Designing a nanobody against a bacterial mRNA interferase

The binder covers a patch of this bacterial mRNA interferase where an acidic helix lies beside a short strand and its flanking loops. All structures and effects described here are predictions, and none rests on a binding measurement.

Target sequence: MTAVYLRRDVVDVILDPRVGSEQKGTRPCLIVQNDVGNQYAPTTIVVPFTDLKNVKKMYPTLVKVDAGEGGLALDSAALCAQIVTIDKSRIKKKRGTVSETTMEEIEEALKISLDLH

Starting nanobody: QVQLVESGGGSVQAGGSLRLSCAASGTTFGVLLYGWFRQAPGKEREGVAALRTTSGKTYYADSVKGRFTVSLDNAKNTVYLQMNSLKPEDTALYYCAAMSFLTSKRLKSSNYQYWGQGTQVTVSA

Predicted structure:
Amino acid sequence: MTAVYLRRDVVDVILDPRVGSEQKGTRPCLIVQNDVGNQYAPTTIVVPFTDLKNVKKMYPTLVKVDAGEGGLALDSAALCAQIVTIDKSRIKKKRGTVSETTMEEIEEALKISLDLH
Amino acid sequence: QVQLVESGGGSVQAGGSLRLSCAASGTTFGVLLYGWFRQAPGKEREGVAALRTTSGKTYYADSVKGRFTVSLDNAKNTVYLQMNSLKPEDTALYYCAAMSFLTSKRLKSSNYQYWGQGTQVTVSA
């Protein structure tokens, strides 16, 4: 039985390169797909994290997550405007799980991103 | 780009009440959280209460739960802190603050981008 990654899990994901010699990287991502989909679909839905030092300006679609939460090594921002569907084969390993309180903020940022209420 | 001006501070005896106001102006449409903070002489600034503008949800420090209420009047862009059952330990300079992003650490002062100048609250025994 293949490991099942769940909503709120922080996982390492191999992302496609965008141009030429830019190297693809493993980036921490947050699983935001519902767990029925996570159980049965070949894909899941994620938002990537970036190192907080790379963020020049904070926006309503960003969620700050402190180092240590979810296994993140650095103070990070979840980029909730960058909603990505991935094949589960791109997931390398689980780092941890974010708190329910952090997930509430992620959900608010996703609503802002998608103009949902 | 957000300006915050506090008012309503003063002196009161223990057990009394005060209502602080914070008038917000500028690009307030992007503000996601308003917070109240306080700093007593010789102490670190601490979070007191916060309010999420999109839902009205409120957050309180344990030390003020049940005594303080934060609220927002959207029409006036004014945030209030109703302080009841005041204690001498509540004596501090009170600040209004705002942030335009999300975090689970809603009472952490380093997350707030915009700050008022503060209003003094003094509670005598």

Residues are numbered sequentially along each chain, not by an antibody scheme. Every edit is in the binder, and each variant is compared with the working design, the best so far.

Q: Binder S100, in CDR3, grazes target Y59 and P60. What does S100->D do?

A: The edit is computed to be unfavorable. No reliable binding pose emerges, so contacts cannot explain the result.

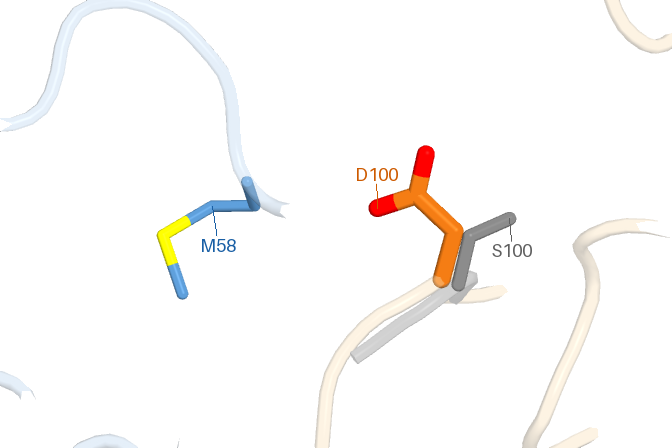
S100->D near target M58, with the old side chain gray, the new one orange and target residues blue. In every panel, a dashed line is a polar contact in that particular model; the description keeps to bonds found in a majority of the models.

Q: In CDR3, S104 rests on target T101 and hydrogen-bonds to T102. How does S104->V fare?

A: It is expected to help and enters the working design. Valine packs against both threonines, whose methyl groups may suit a nonpolar partner. The gain comes despite lost salt bridges to target E104 and D66.

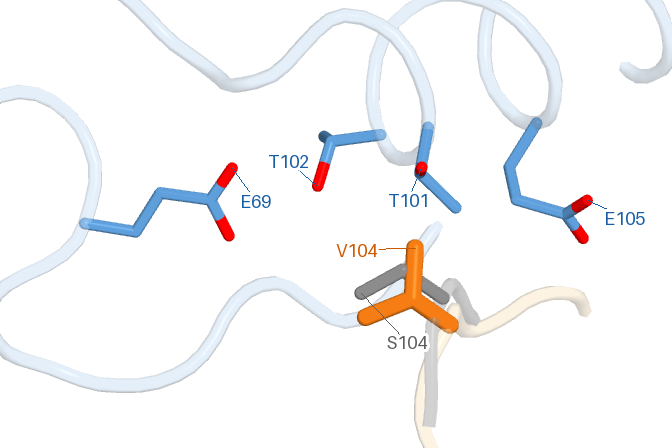
S104->V with target T101, T102 and E105.

Q: S100 lightly touches target M58, Y59 and P60. What about S100->K?

A: This is predicted to be damaging. Lysine only brushes Y59 and P60, so it probably brings a charge with nothing to pair with.

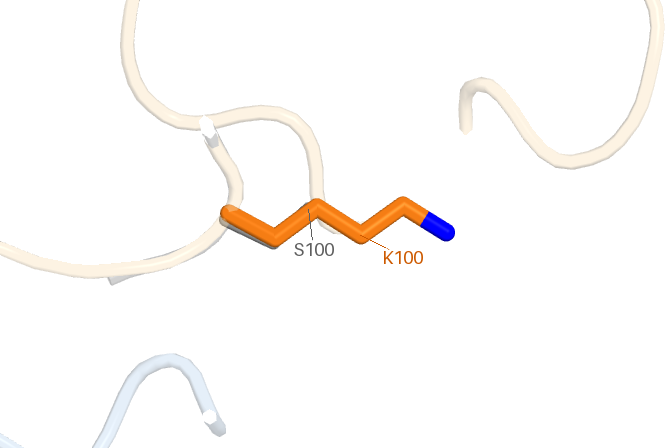
S100->K, with no target residue near enough to draw.

Q: In CDR1, G30 skims target P60 and L33 has no lasting contact. What follows from G30->L + L33->Y?

A: The pair is predicted to be advantageous and is kept. L30 packs on P60, Y33 hydrogen-bonds to target E105, and binder R52 gains packing and a salt bridge with target E108. Either edit could be responsible.

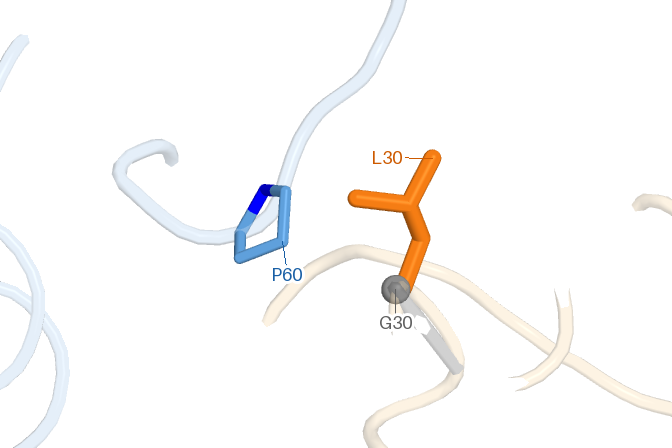
G30->L with target P60.

Q: S55, in CDR2, makes no steady contact with the target. What is the effect of S55->D?

A: The change is computed to be favorable and is carried forward. D55 lies near the like-charged target E108, which does not explain a gain. The benefit may be indirect: binder K57 regains its salt bridge to target E104, while binder Y33 and T103 add contacts with target E105, although R52 loses its bridge to E108.

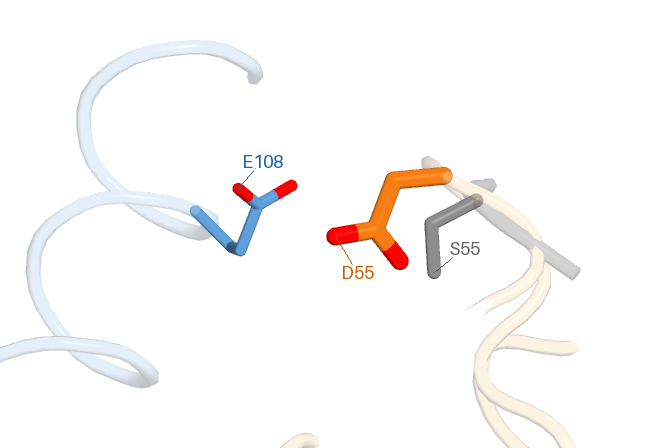
S55->D with target E108.

Q: In CDR3, L102 pairs its backbone with target L62 and K64 and packs on V63, E105, E108 and A109. V104 covers target T101 and T102, and K105 forms a salt bridge with target D66. How does L102->F + V104->S + K105->S do?

A: The combination is expected to hurt badly. F102 also reaches target P60 and I112, but binder L32 loses I112, and the serines offer hydrogen bonds in place of packing and a salt bridge. Undoing the earlier gain at 104 plausibly contributes, though no edit is isolated.

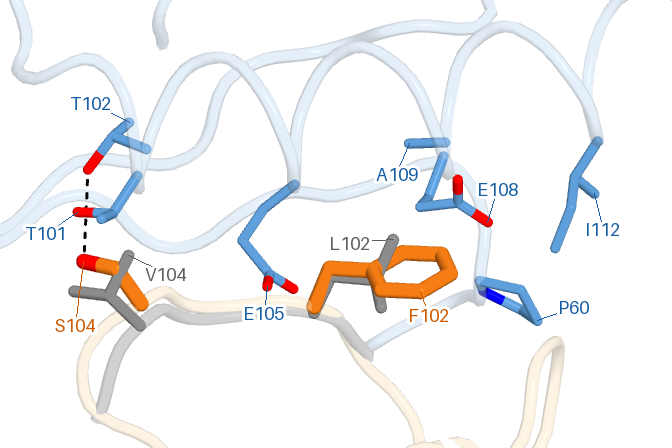
L102->F + V104->S with target P60, T101, T102 and I112.

Q: Y33 packs on target E105 and hydrogen-bonds to it. What happens with Y33->F?

A: The edit is computed to be unfavorable. Phenylalanine hardly reaches E105, and the bonds from binder K57 and T103 disappear. Since only a hydroxyl is removed, that group probably anchors the ring to the glutamate.

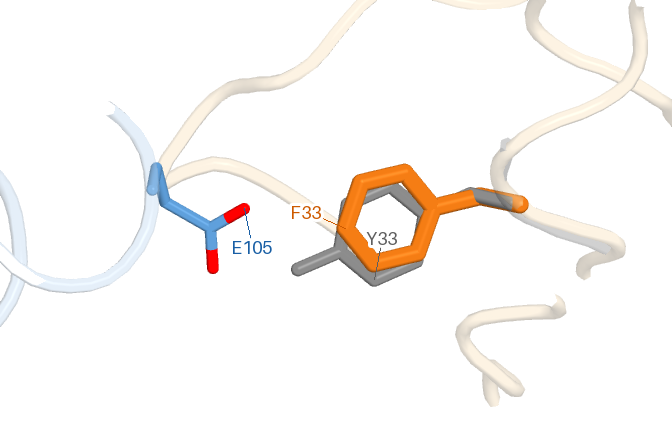
Y33->F with target E105.

Q: Y33 bonds to target E105, while R52 in CDR2 forms a salt bridge with E105 and packs on E108. What about Y33->F + R52->Q?

A: This is predicted to be severely damaging. Both new residues touch the helix only faintly. The drop exceeds that for Y33->F alone, suggesting that the arginine's charge or reach matters on this acidic surface.

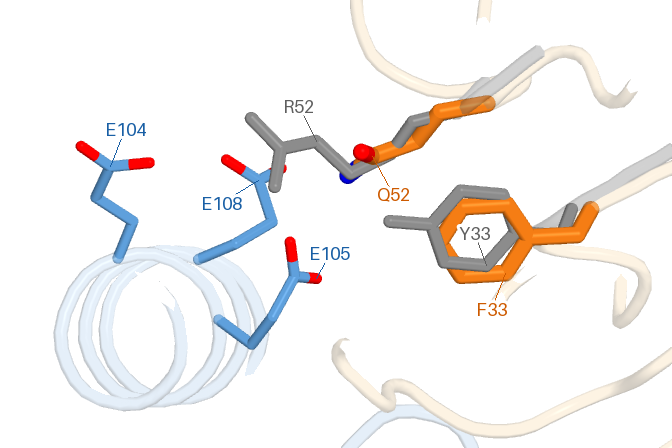
Y33->F + R52->Q with target E104, E105 and E108.

Q: L32 in CDR1 packs on target P60 and I112, and the backbone of T103 in CDR3 bonds to target E105. How does L32->F + T103->Y fare?

A: The pair is computed to be strongly unfavorable. Y103 adds contacts with target K64 and D66, but F32 loses I112, binder L30 leaves P60, and binder L102 loses its backbone bond to target L62. One or both rings may push the loops out of place.

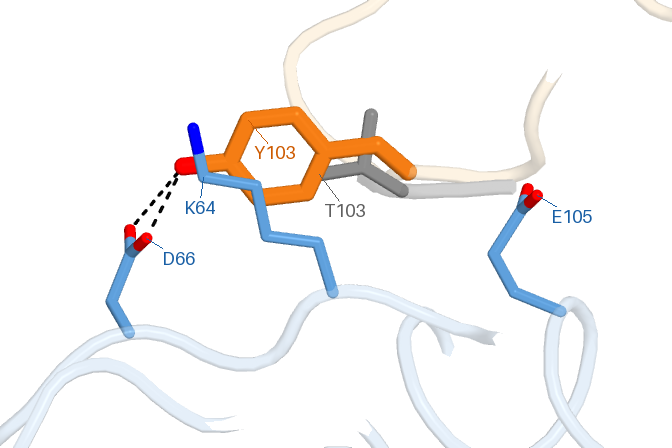
T103->Y with target K64, D66 and E105.

Q: R52 pairs with target E105, S100 grazes the target's M58 loop, and L102 lies between its strand and helix. What does R52->P + S100->R + L102->R do?

A: It is expected to hurt greatly. R102 forms a salt bridge with E105, but P52 loses contact, R100 remains peripheral, and binder Y33 lets go of E105. Losing the R52 and Y33 contacts is a plausible cause, though blame cannot be assigned to one edit.

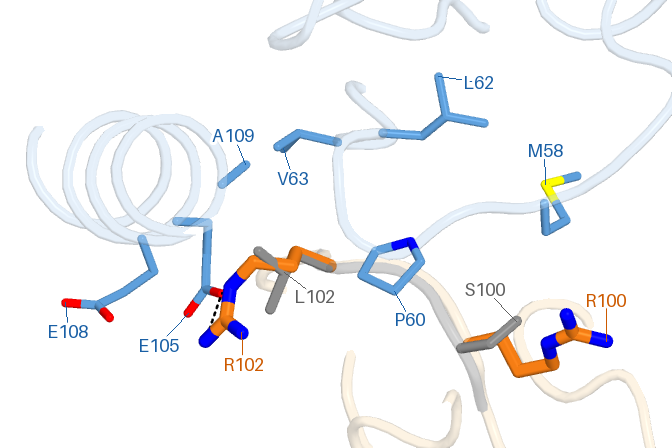
S100->R + L102->R with target M58, P60, V63 and E105.

Q: Y33 holds target E105, and L102 packs against target V63 and the helix. What comes of Y33->K + L102->R?

A: The variant is predicted to be highly damaging. It yields no trustworthy pose, leaving the cause open. Adding positive charge near an acidic helix is evidently not enough.

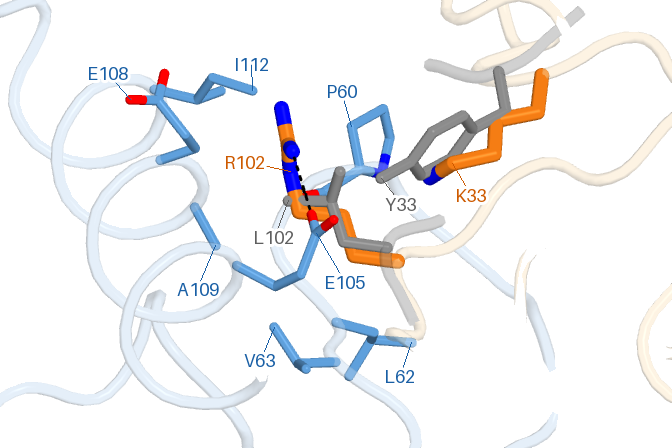
Y33->K + L102->R with target V63, E105 and E108.

Q: L32 touches target P60 and I112, S100 brushes the target's M58 loop, and L102 packs on target V63 and the helix. How does L32->V + S100->T + L102->F do?

A: The trio is computed to be favorable and joins the working design. F102 extends to P60 and I112, V32 keeps only P60, and T100 hydrogen-bonds to the backbone of M58. The smaller valine may make room for the ring, but the credit cannot be divided.

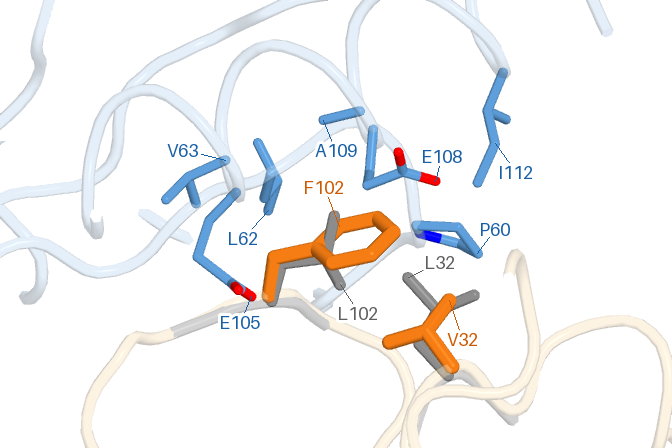
L32->V + L102->F with target P60, V63, A109 and I112.

Q: T100 hydrogen-bonds to the backbone of target M58. What about T100->V?

A: It is predicted to be tolerated, with essentially no change, so T100 stays. Valine packs on M58 instead, suggesting that a small, uncharged side chain matters more than the hydrogen bond.

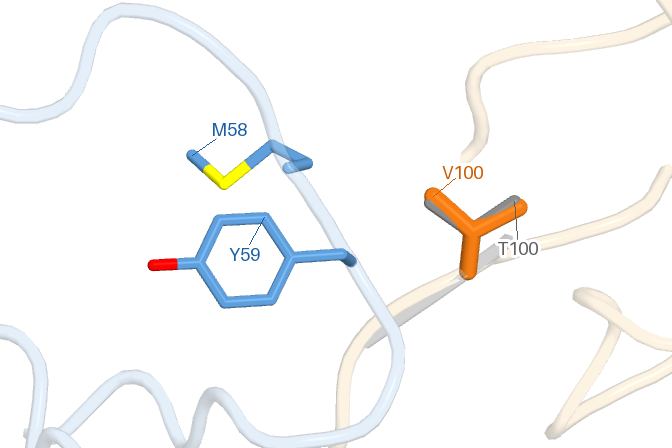
T100->V with target M58 and Y59.

Q: Y33 bonds to target E105, and F102 spans target P60, V63 and the helix. What follows from Y33->L + F102->L?

A: Together they are expected to hurt substantially. L33 has no stable contact, and L102 gives up target P60, E105 and I112. The weakened hold on E105 probably contributes, as with Y33->F.

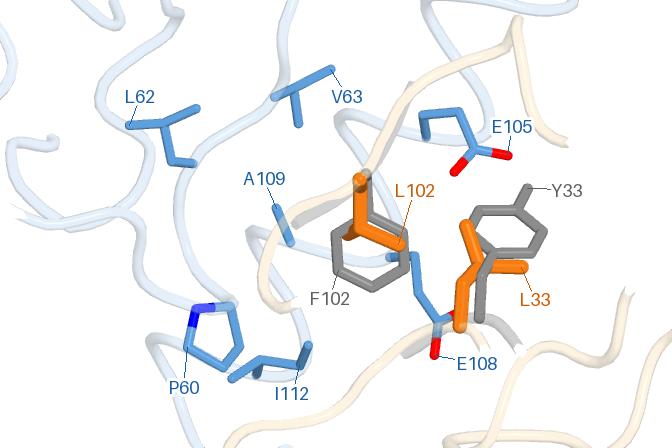
Y33->L + F102->L with target P60, E105 and I112.

Q: In CDR3, F101 packs on target M58, L62 and K64, and K105 pairs with target D66. How does F101->L + K105->V fare?

A: The pair is computed to be unfavorable. L101 no longer covers K64, and valine cannot form the salt bridge to D66. Either loss could account for the result.

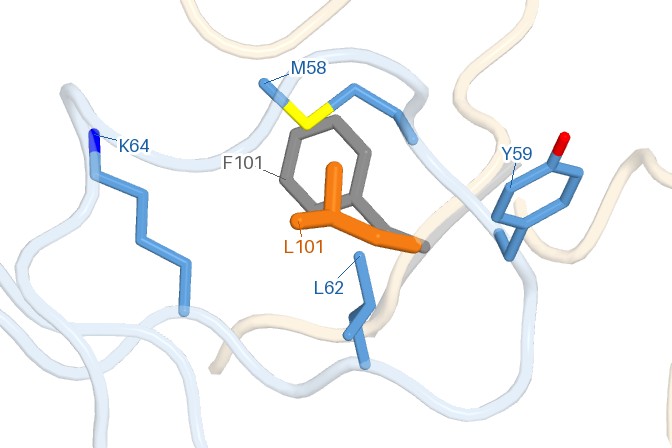
F101->L with target M58, L62 and K64.

Q: Y33 bonds to target E105, D55 sits near target E108, and F102 packs between the target's strand and helix. What does Y33->I + D55->G + F102->S do?

A: This is predicted to be very damaging. I33 and G55 have no steady contacts. S102 keeps the backbone pairing but packs only on target V63 and E105. The combined loss of helix contact is the likely reason.

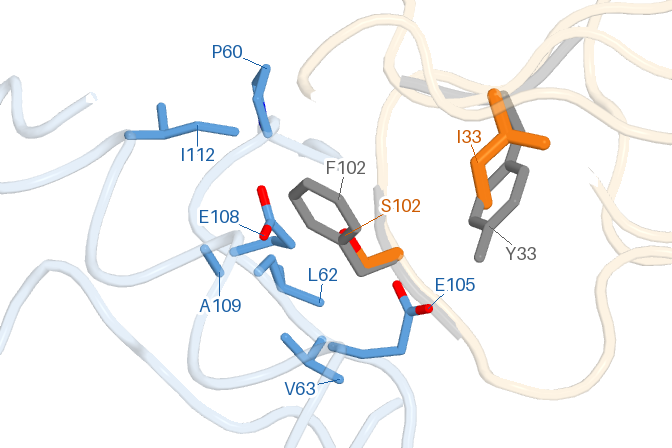
Y33->I + F102->S with target V63, E105, A109 and I112.

Q: F102 packs on target P60, V63, E105, E108, A109 and I112. What happens with F102->R?

A: The edit is computed to be roughly neutral, and F102 is retained. Arginine keeps the backbone pairing and much of the packing, bonds to the backbone of P60 and forms a salt bridge with E105. These gains may offset lost contacts with I112 and elsewhere on the helix. The earlier setbacks involving R102 therefore probably owe more to the accompanying edits.

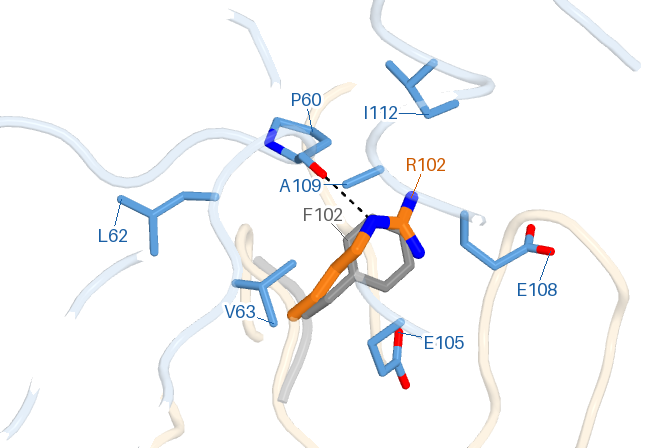
F102->R with target P60, E105 and I112.

Q: F101 lies against target M58, L62 and K64. What is the effect of F101->S?

A: It is expected to hurt. Serine still touches M58 and L62 but misses K64, as leucine did, and binder T103 loses its bond to target E105. The ring probably supplies the reach needed to cover the lysine's nonpolar stem.

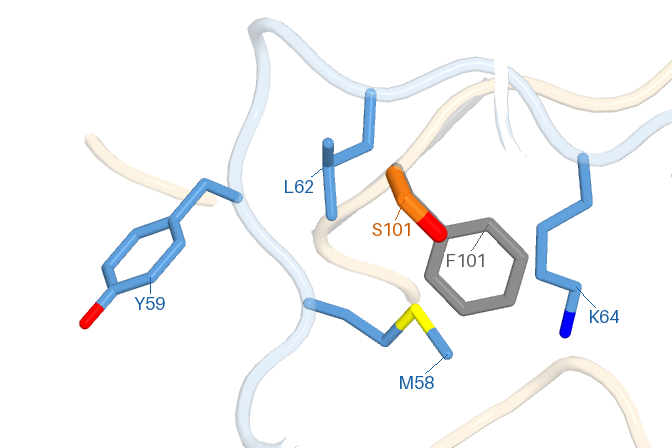
F101->S with target M58, L62 and K64.

The best design carries G30->L + L32->V + L33->Y + S55->D + S100->T + L102->F + S104->V. It is computed to be far more favorable than the start, with a confidently predicted interface.

Final nanobody: QVQLVESGGGSVQAGGSLRLSCAASGTTFLVVYYGWFRQAPGKEREGVAALRTTDGKTYYADSVKGRFTVSLDNAKNTVYLQMNSLKPEDTALYYCAAMTFFTVKRLKSSNYQYWGQGTQVTVSA

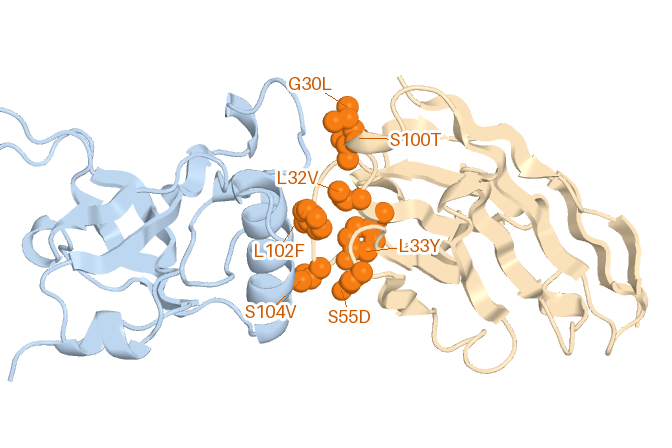
The final complex, with the target pale blue, the binder pale orange and side chains that differ from the start as orange spheres.

The predictions favor a CDR3 that pairs its backbone with target L62 and K64 at binder position 102, where a large side chain, phenylalanine or arginine, spans strand and helix. Around it they favor an aromatic ring at 101, valine at 104 against target T101 and T102, and threonine or valine at 100. On the acidic helix, they favor binder Y33 and R52 holding target E105, with aspartate at 55 helping for unclear reasons. Nonpolar residues at binder 30 and 32 cover target P60 and binder K105 pairs with target D66, though none is tested alone.

The predictions argue against a charge at binder position 100, removing the hydroxyl at 33, replacing R52, shrinking F101, or placing rings at 32 and 103 together.